The target's only lysine sat in a loop between two strands, at one edge of the binding site on a bacterial lipoyl domain-containing protein. The binder was a nanobody (VHH), numbered here sequentially along its chain rather than by an antibody scheme. All structures were computer models, and every effect on binding was predicted from them, not measured.

Target sequence: MDVTVHGDLLGDEEEAELTAWLVADGTAVESGQPIAELETGKASVEFTAPAAGTLSILVGAGEVVAADTVVARLA

Starting nanobody: QVQLVESGGGSVQAGGSLRLSCAASGSTIRDYTIGWFRQAPGKEREGVAALRLSDGIRYYANSVKGRFTVSLDNAKNTVYLQMNSLKPEDTALYYCAAKDAENGLHMDEDDFDYWGQGTQVTVSA

This is the structural model for those sequences.
Amino acid sequence: MDVTVHGDLLGDEEEAELTAWLVADGTAVESGQPIAELETGKASVEFTAPAAGTLSILVGAGEVVAADTVVARLA
Amino acid sequence: QVQLVESGGGSVQAGGSLRLSCAASGSTIRDYTIGWFRQAPGKEREGVAALRLSDGIRYYANSVKGRFTVSLDNAKNTVYLQMNSLKPEDTALYYCAAKDAENGLHMDEDDFDYWGQGTQVTVSA
């Protein structure tokens, strides 16, 4: 299952920085669990897991992401 | 339709804390984003924090990040705004508001359909 930063999280912003992963790569997570922090020029968003599973991180902390970027997978 | 009632406002010294409550009735809040807005005298109303109840995603304006936290008490159908490390600049009338969760996290007040009456927060130096 792809973990995607959907554009509705960004509001009017075109990009966000993925500033931190709140859980380690390879960690089992639950649906709705906070897993990452995104930061725009205006605000911070605490992003949650869309489902339970083992998280595989694809995009490192500090990277800039656009809307609809797949940042991780759940297995 | 949802009805919203804020409570928990008051006066506090700088560095203090307050917890605001937004009690919802008439509908479950699971289908909404609950946002907190504030309006200081002579200023425009601004969004400060939000919780999208469908997936738990939280939004914080840069001015309050690290100091304010949103949370849910599902049994009471109530969203809280915990405000720590309060500053005189946080003095405002605070409103909770609701919009359909499908309308994103954008903190444009025109997107919010239901509004409370507001609760006053005053922070003394």

That lysine was Lys42, and the binder's framework residue Asn62 hydrogen-bonded to the backbone around it. Binder Tyr60 and Arg58 paired backbone to backbone with target Ser44 and Glu46, much as neighbouring strands do in a sheet. From CDR2, Ile57 packed against target Leu9, Phe47 and Thr48, while Arg52 formed a salt bridge with Asp8. CDR3 met the target at Asp8, Gly11 and Val45. Throughout, residues numbered below 50 belong to the target and the rest to the binder.

With I57V+R58H, binding was expected to fall far below that of the starting design, the first incumbent. The variant had no reliable pose, so its contacts could not be read. Valine shortened the side chain lying against target Leu9 and Phe47, and histidine, mostly neutral, was a poor substitute in Arg58's salt bridge with Glu46. Either could have been responsible.

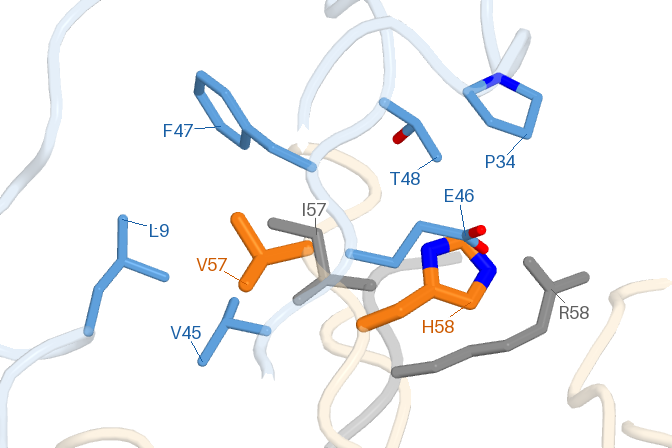
I57V+R58H beside target Leu9, Glu46 and Phe47, with old side chains in gray, new ones in orange and target residues in blue. The close-ups each come from a single predicted structure, whose polar contacts are dashed; the text goes by what most predictions agree on, which may be fewer bonds.

Introducing R52P+I57V was predicted to weaken binding greatly, and again no dependable pose emerged. Proline could not replace Arg52's charge opposite target Asp8 and may have distorted the start of CDR2. The shared valine raised suspicion about position 57 without settling anything.

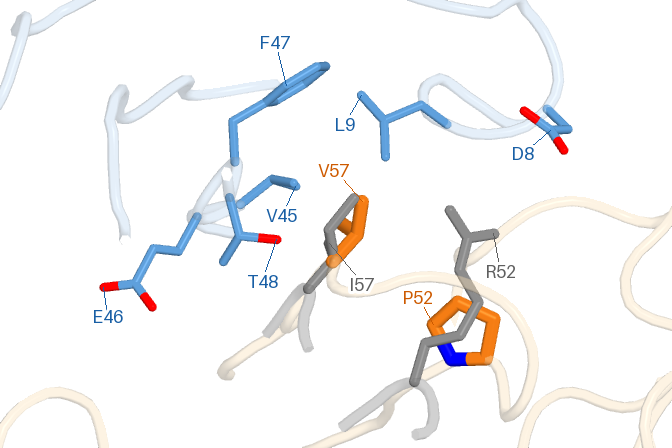
R52P+I57V with target Asp8, Leu9 and Phe47.

For D55Q+I57T+Y59T, the computed verdict was a badly impaired binder that could not be placed with confidence. Asp55 had made a backbone hydrogen bond to target Thr48, and Tyr59 had rested on Ala43. The threonines were smaller than the residues they replaced, and one brought a hydroxyl to a hydrophobic patch, so lost packing was a plausible cause.

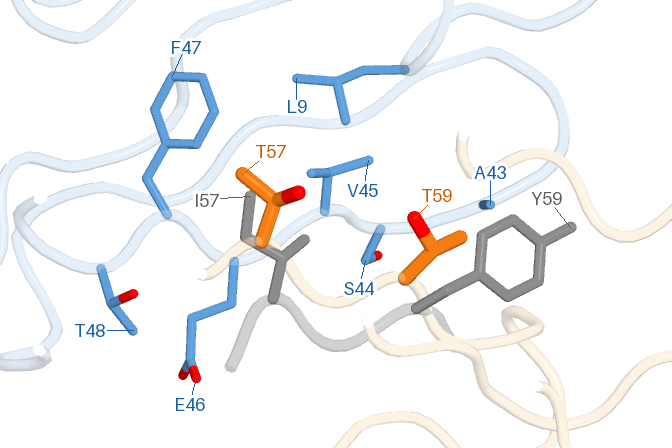
I57T and Y59T with target Leu9, Ala43 and Phe47.

The R52K+Y59E+L105N variant looked like a step backward in the prediction. Lys52 kept the salt bridge with target Asp8, but Glu59 lay against Val45 instead of Ala43, and binder Asn62 lost its hydrogen bond to Ala43. Leu105 had packed on Val45 and bonded to the Asp8 backbone, whereas Asn105 held no lasting contact. Replacing hydrophobic bulk with polar groups probably cost more than the conservative substitution at 52.

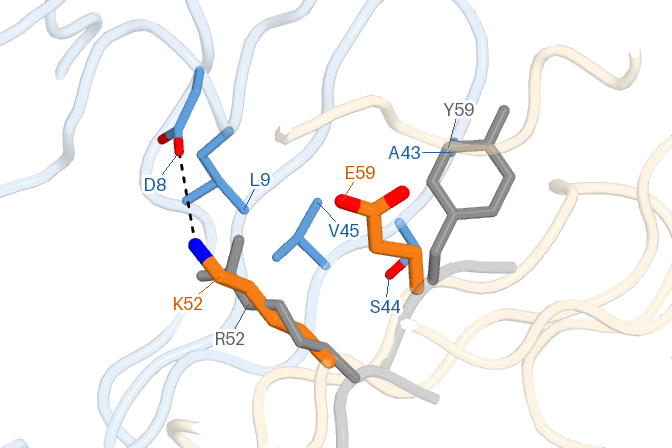
Y59E and R52K with target Asp8, Ala43 and Val45.

Predicted affinity following G56L turned out higher, and this variant became the incumbent. Gly56 had only grazed target Thr48, and the leucine brushed Gly32 as well. Such light contact hardly explained the gain, although replacing a flexible glycine might have steadied CDR2.

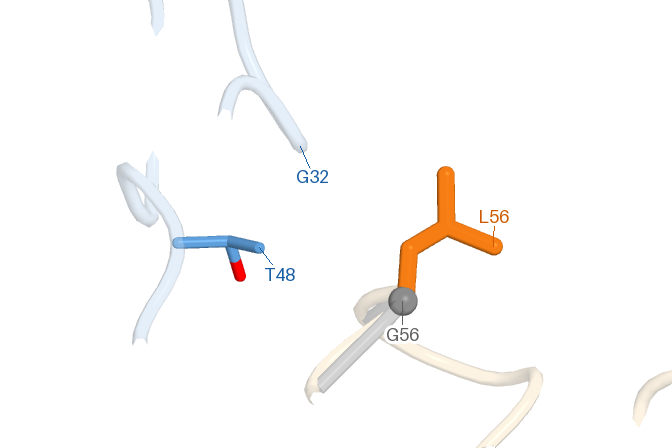
G56L with target Gly32 and Thr48.

The modelled interaction benefited from R58K+D100S+G104K, and all three substitutions were carried forward. In the Leu56 design, Arg58 had lain against target Glu46 without its original salt bridge; Lys58 restored that bridge and kept the backbone pairing. In CDR3, Gly104 had scarcely reached Asp8, whereas Lys104 packed on Asp8 and Gly11 and hydrogen-bonded to the Gly11 backbone. Binder Leu105 also gained contact with Leu9. Position 100 had no steady contact before or after, though removing an aspartate may have suited so acidic a target. The credit belonged to the set.

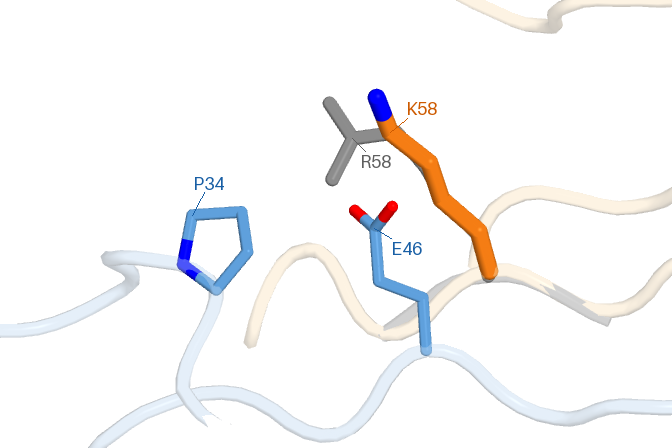
R58K with target Pro34 and Glu46.

With L56V+I57L+H106Y, binding was expected to drop steeply from the new incumbent's level. No trustworthy pose remained to show what became of Ile57's packing, or of His106's contact with target Gly11. The CDR2 substitutions both preserved hydrophobic character, which hinted that shape mattered there, but the tyrosine could not be excluded.

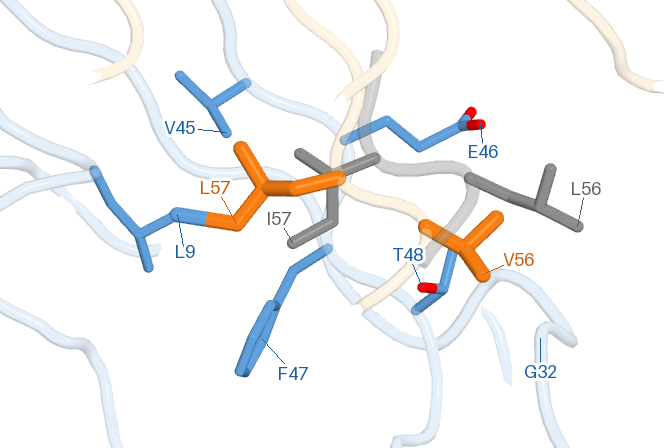
I57L and L56V with target Leu9, Gly32 and Phe47.

Introducing D55S+K104E+H106K was predicted to weaken binding. Ser55 retained the backbone hydrogen bond to target Thr48, and Lys106 packed on Gly11 as histidine had. Glu104 still touched Asp8 but gave up both the packing and the hydrogen bond at Gly11. A carboxylate near target Asp8 and Asp12 seemed the likeliest liability.

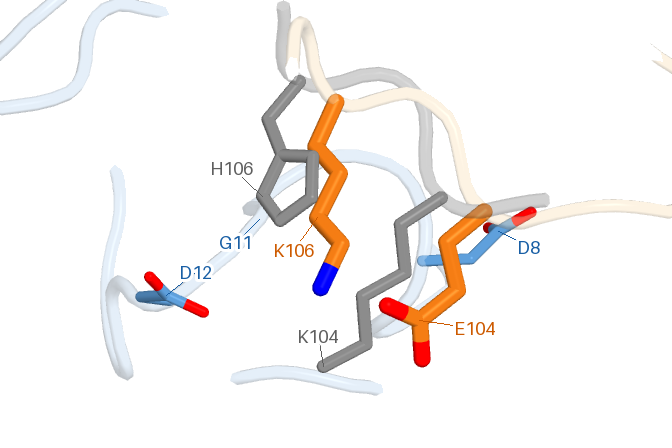
K104E and H106K with target Asp8, Gly11 and Asp12.

For I57L alone, the computed verdict was a severely impaired binder without a credible pose. Leucine has the same atoms as isoleucine but branches one carbon further from the backbone. The surface formed by target Leu9, Phe47 and Thr48 apparently needed isoleucine's particular shape, or the backbone conformation it favors. This substitution could by itself account for the result of L56V+I57L+H106Y.

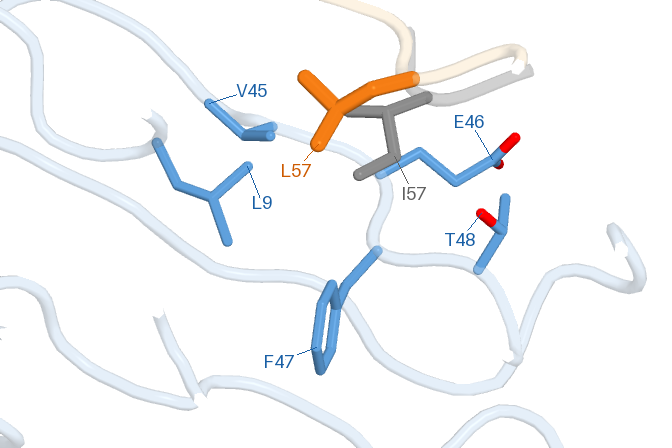
I57L with target Leu9, Phe47 and Thr48.

The I57R+Y59Q+K104N variant looked like a long step backward, and the modelling could not settle its position. Arginine brought a charge to the hydrophobic patch at target Leu9 and Phe47, glutamine removed the ring over Ala43, and asparagine shortened the side chain that had reached Gly11. Given the leucine result, position 57 was the leading suspect.

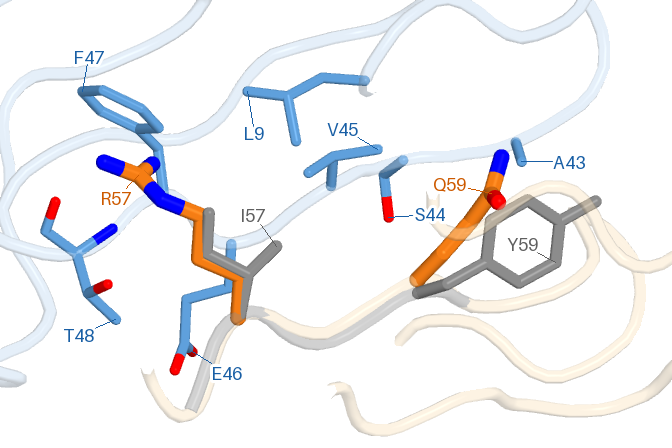
I57R and Y59Q, laid onto the earlier design's pose, with target Leu9, Ala43 and Phe47.

Predicted affinity following S100R+L105I+H106Y turned out lower. Tyr106 actually reached more of the target than histidine had, packing on Leu9, Leu10, Gly11 and Val45 and hydrogen-bonding to Thr40. Ile105, however, kept only Leu9, losing Val45 and the backbone bond to Asp8, and Arg100 found no steady partner. The tyrosine's broader contact perhaps could not repay the loss of Leu105's anchoring.

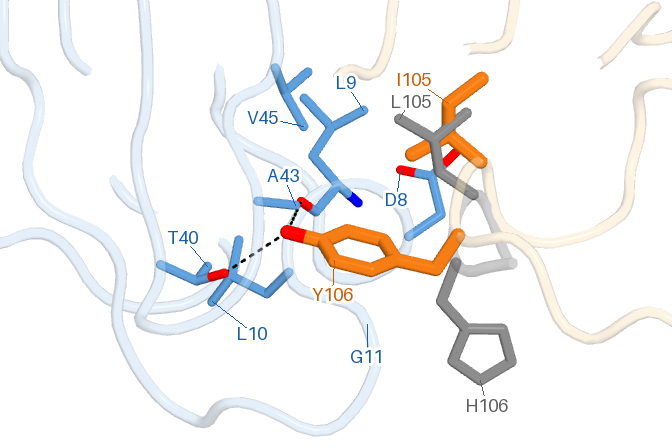
H106Y and L105I with target Asp8, Leu9, Thr40 and Val45.

The modelled interaction suffered heavily with L56E+K58Q+Y59F, which yielded no reliable pose even with Ile57 intact. Glutamine removed the charge that had paired with target Glu46, glutamate added a negative charge nearby, and phenylalanine dropped Tyr59's hydroxyl. The electrostatic changes were the more natural explanation, though none was tested separately.

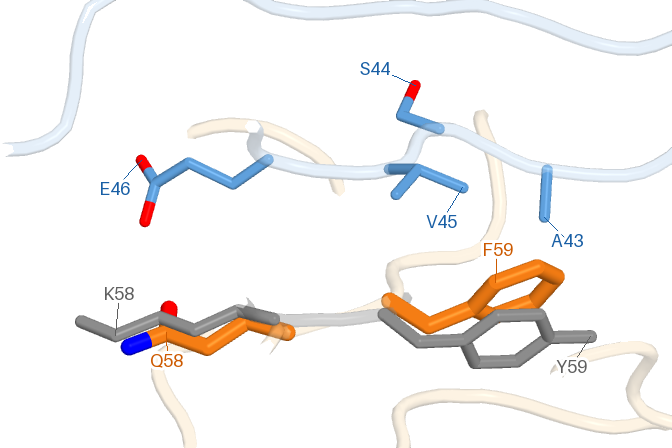
K58Q and Y59F with target Ala43 and Glu46.

With L56G+K58R+K104R, binding was expected to fall far below the incumbent's. The reversions at 56 and 58 gave up the light touch on target Gly32 and the salt bridge with Glu46. Arg104 gained a salt bridge with Asp12 but let go of Gly11, and binder Leu105 lost Leu9. Every positive charge was conserved, so the placement of those charges, along with the returning glycine, probably mattered.

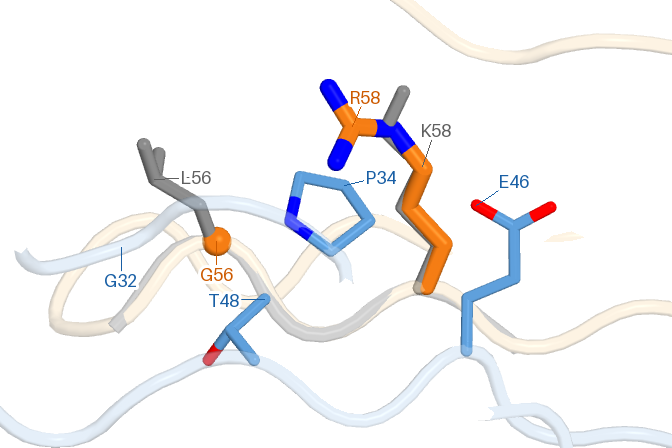
K58R and L56G with target Gly32, Glu46 and Thr48.

Introducing N103L+H106K was predicted to improve binding, and the pair joined the incumbent. Lys106 kept histidine's contact with target Gly11 and extended to Asp12, packing against it and forming a salt bridge. Neither residue at 103 engaged the target steadily, so the lysine was the more visible explanation, although an effect of leucine on the loop remained possible. H106K had made no such bridge in the earlier variant, where Glu104 may have interfered.

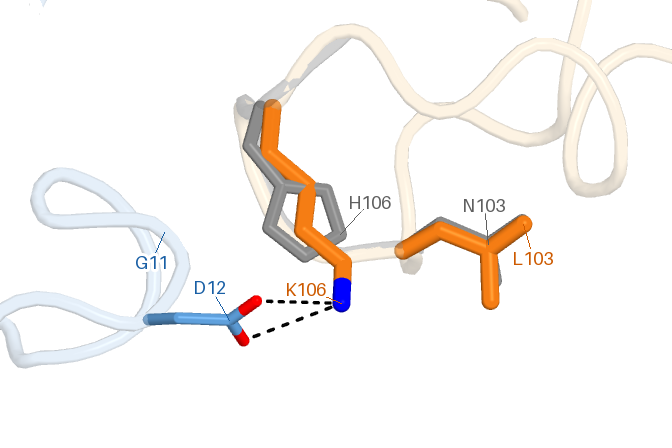
H106K+N103L with target Gly11 and Asp12.

For K104G+L105R, the computed verdict was a much poorer binder. Gly104 lost the packing on target Asp8 and Gly11. Arg105 touched Gly11 but abandoned Leu9, Val45 and the Asp8 backbone bond. Elsewhere in the binder, Lys106 came off Gly11 and Tyr59 shifted from Ala43 to Val45. Even on this acidic target, a positive charge seemed no substitute for leucine facing a hydrophobic patch.

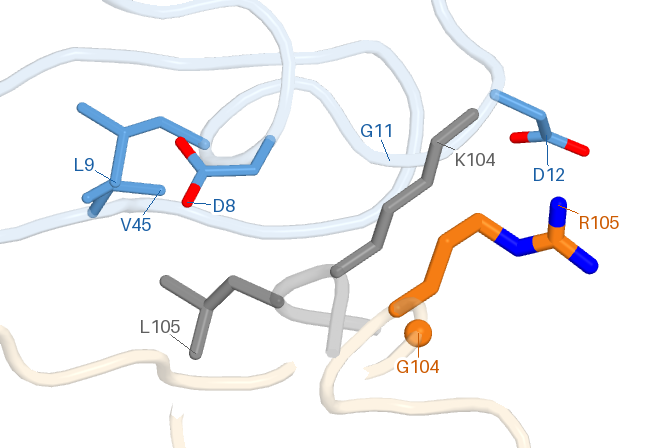
L105R+K104G with target Asp8, Leu9, Gly11 and Val45.

On this newer background, I57L looked like a large predicted setback, once more lacking a dependable pose. The additional CDR3 salt bridge evidently could not compensate for disturbing the fit against target Leu9, Phe47 and Thr48.

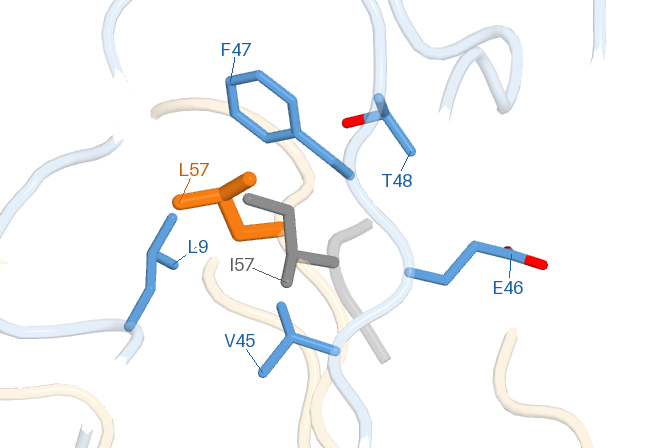
I57L with target Leu9, Val45, Phe47 and Thr48.

Predicted affinity following K104S turned out lower. Serine still touched target Asp8 but no longer reached Gly11, and binder Leu105 lost Val45. As a lone substitution, this showed that Lys104 contributed in the model, perhaps by spanning Asp8 and Gly11 and helping to seat its neighbour.

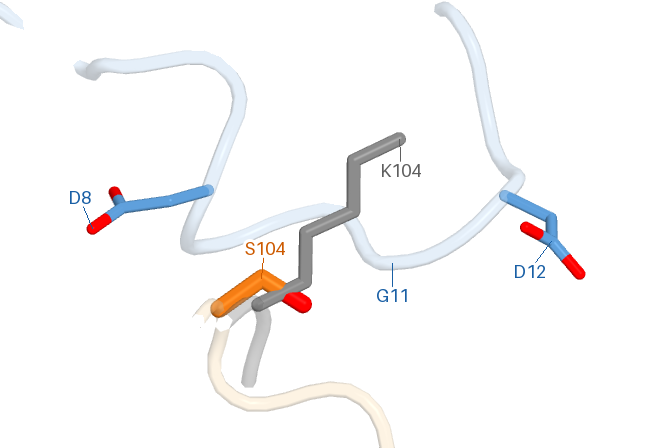
K104S with target Asp8, Gly11 and Asp12.

The modelled interaction suffered greatly with L56N+K58L, and no convincing pose was found. Leucine could not form Lys58's salt bridge with target Glu46, while asparagine made the rim near Gly32 and Thr48 more polar. Every variant that removed the positive charge at 58 had fared very badly, though always in company with other substitutions.

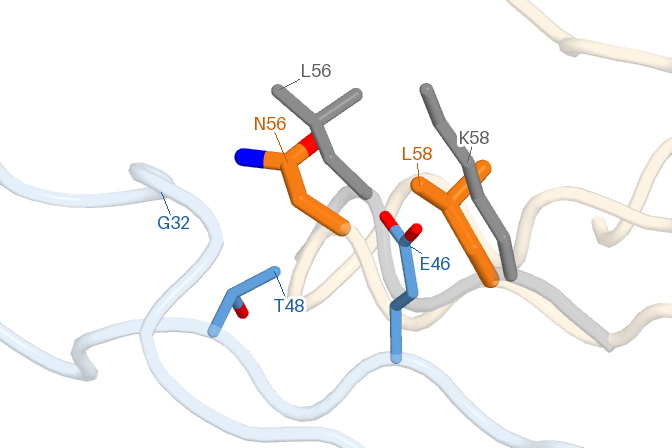
K58L+L56N with target Gly32, Glu46 and Thr48.

With R52Y, binding was expected to decrease sharply, and the variant could not be placed reliably. A neutral ring could not reproduce Arg52's salt bridge with target Asp8, and its bulk may also have fitted poorly. Of the replacements tried here, only lysine had been in a variant that kept the bridge and a pose, suggesting that the charge mattered.

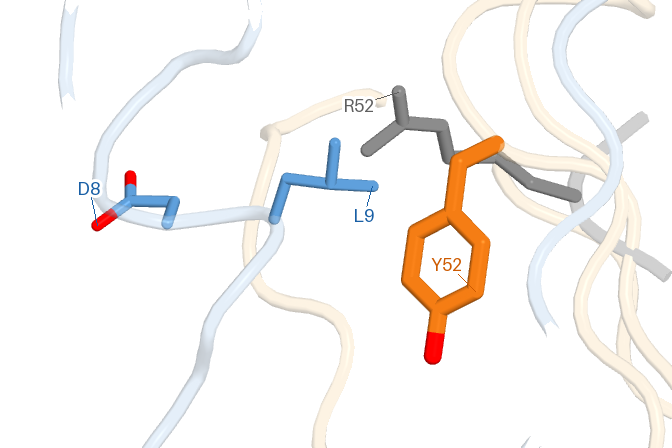
R52Y with target Asp8 and Leu9.

The best design overall was therefore G56L+R58K+D100S+N103L+G104K+H106K. It had a confidently modelled interface and was predicted to bind far better than the start.

Final nanobody: QVQLVESGGGSVQAGGSLRLSCAASGSTIRDYTIGWFRQAPGKEREGVAALRLSDLIKYYANSVKGRFTVSLDNAKNTVYLQMNSLKPEDTALYYCAAKSAELKLKMDEDDFDYWGQGTQVTVSA

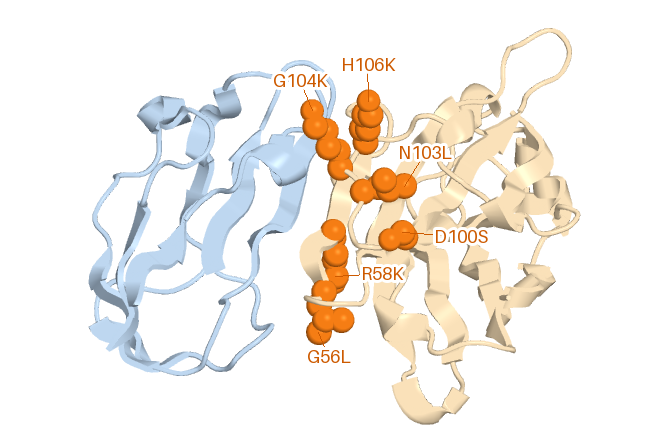
The final complex, with the target in pale blue, the binder in pale orange and the side chains that differ from the start as orange spheres.

The predictions favored a binder with closely fitted hydrophobic contacts ringed by positive charges. The clearest preference was for isoleucine at 57, against target Leu9, Phe47 and Thr48, where even leucine was not tolerated. Leu105 against Leu9 and Val45, and Tyr59 over Ala43, also appeared worth keeping, though neither was tested alone. Leucine was preferred to glycine at 56.

Around that core, the models favored Arg52 for target Asp8, Lys58 for Glu46, Lys106 for Asp12, and Lys104 lying across Asp8 and Gly11. The final model also retained the backbone pairing with Ser44 and Glu46, along with framework contacts that were never varied: Asn62 at the Lys42 loop, and Lys65 bridging Glu37 and Glu39. The predictions argued against reshaping position 57, neutralizing 52 or 58, putting a short or acidic side chain at 104, or trading Leu105 for a polar or charged residue.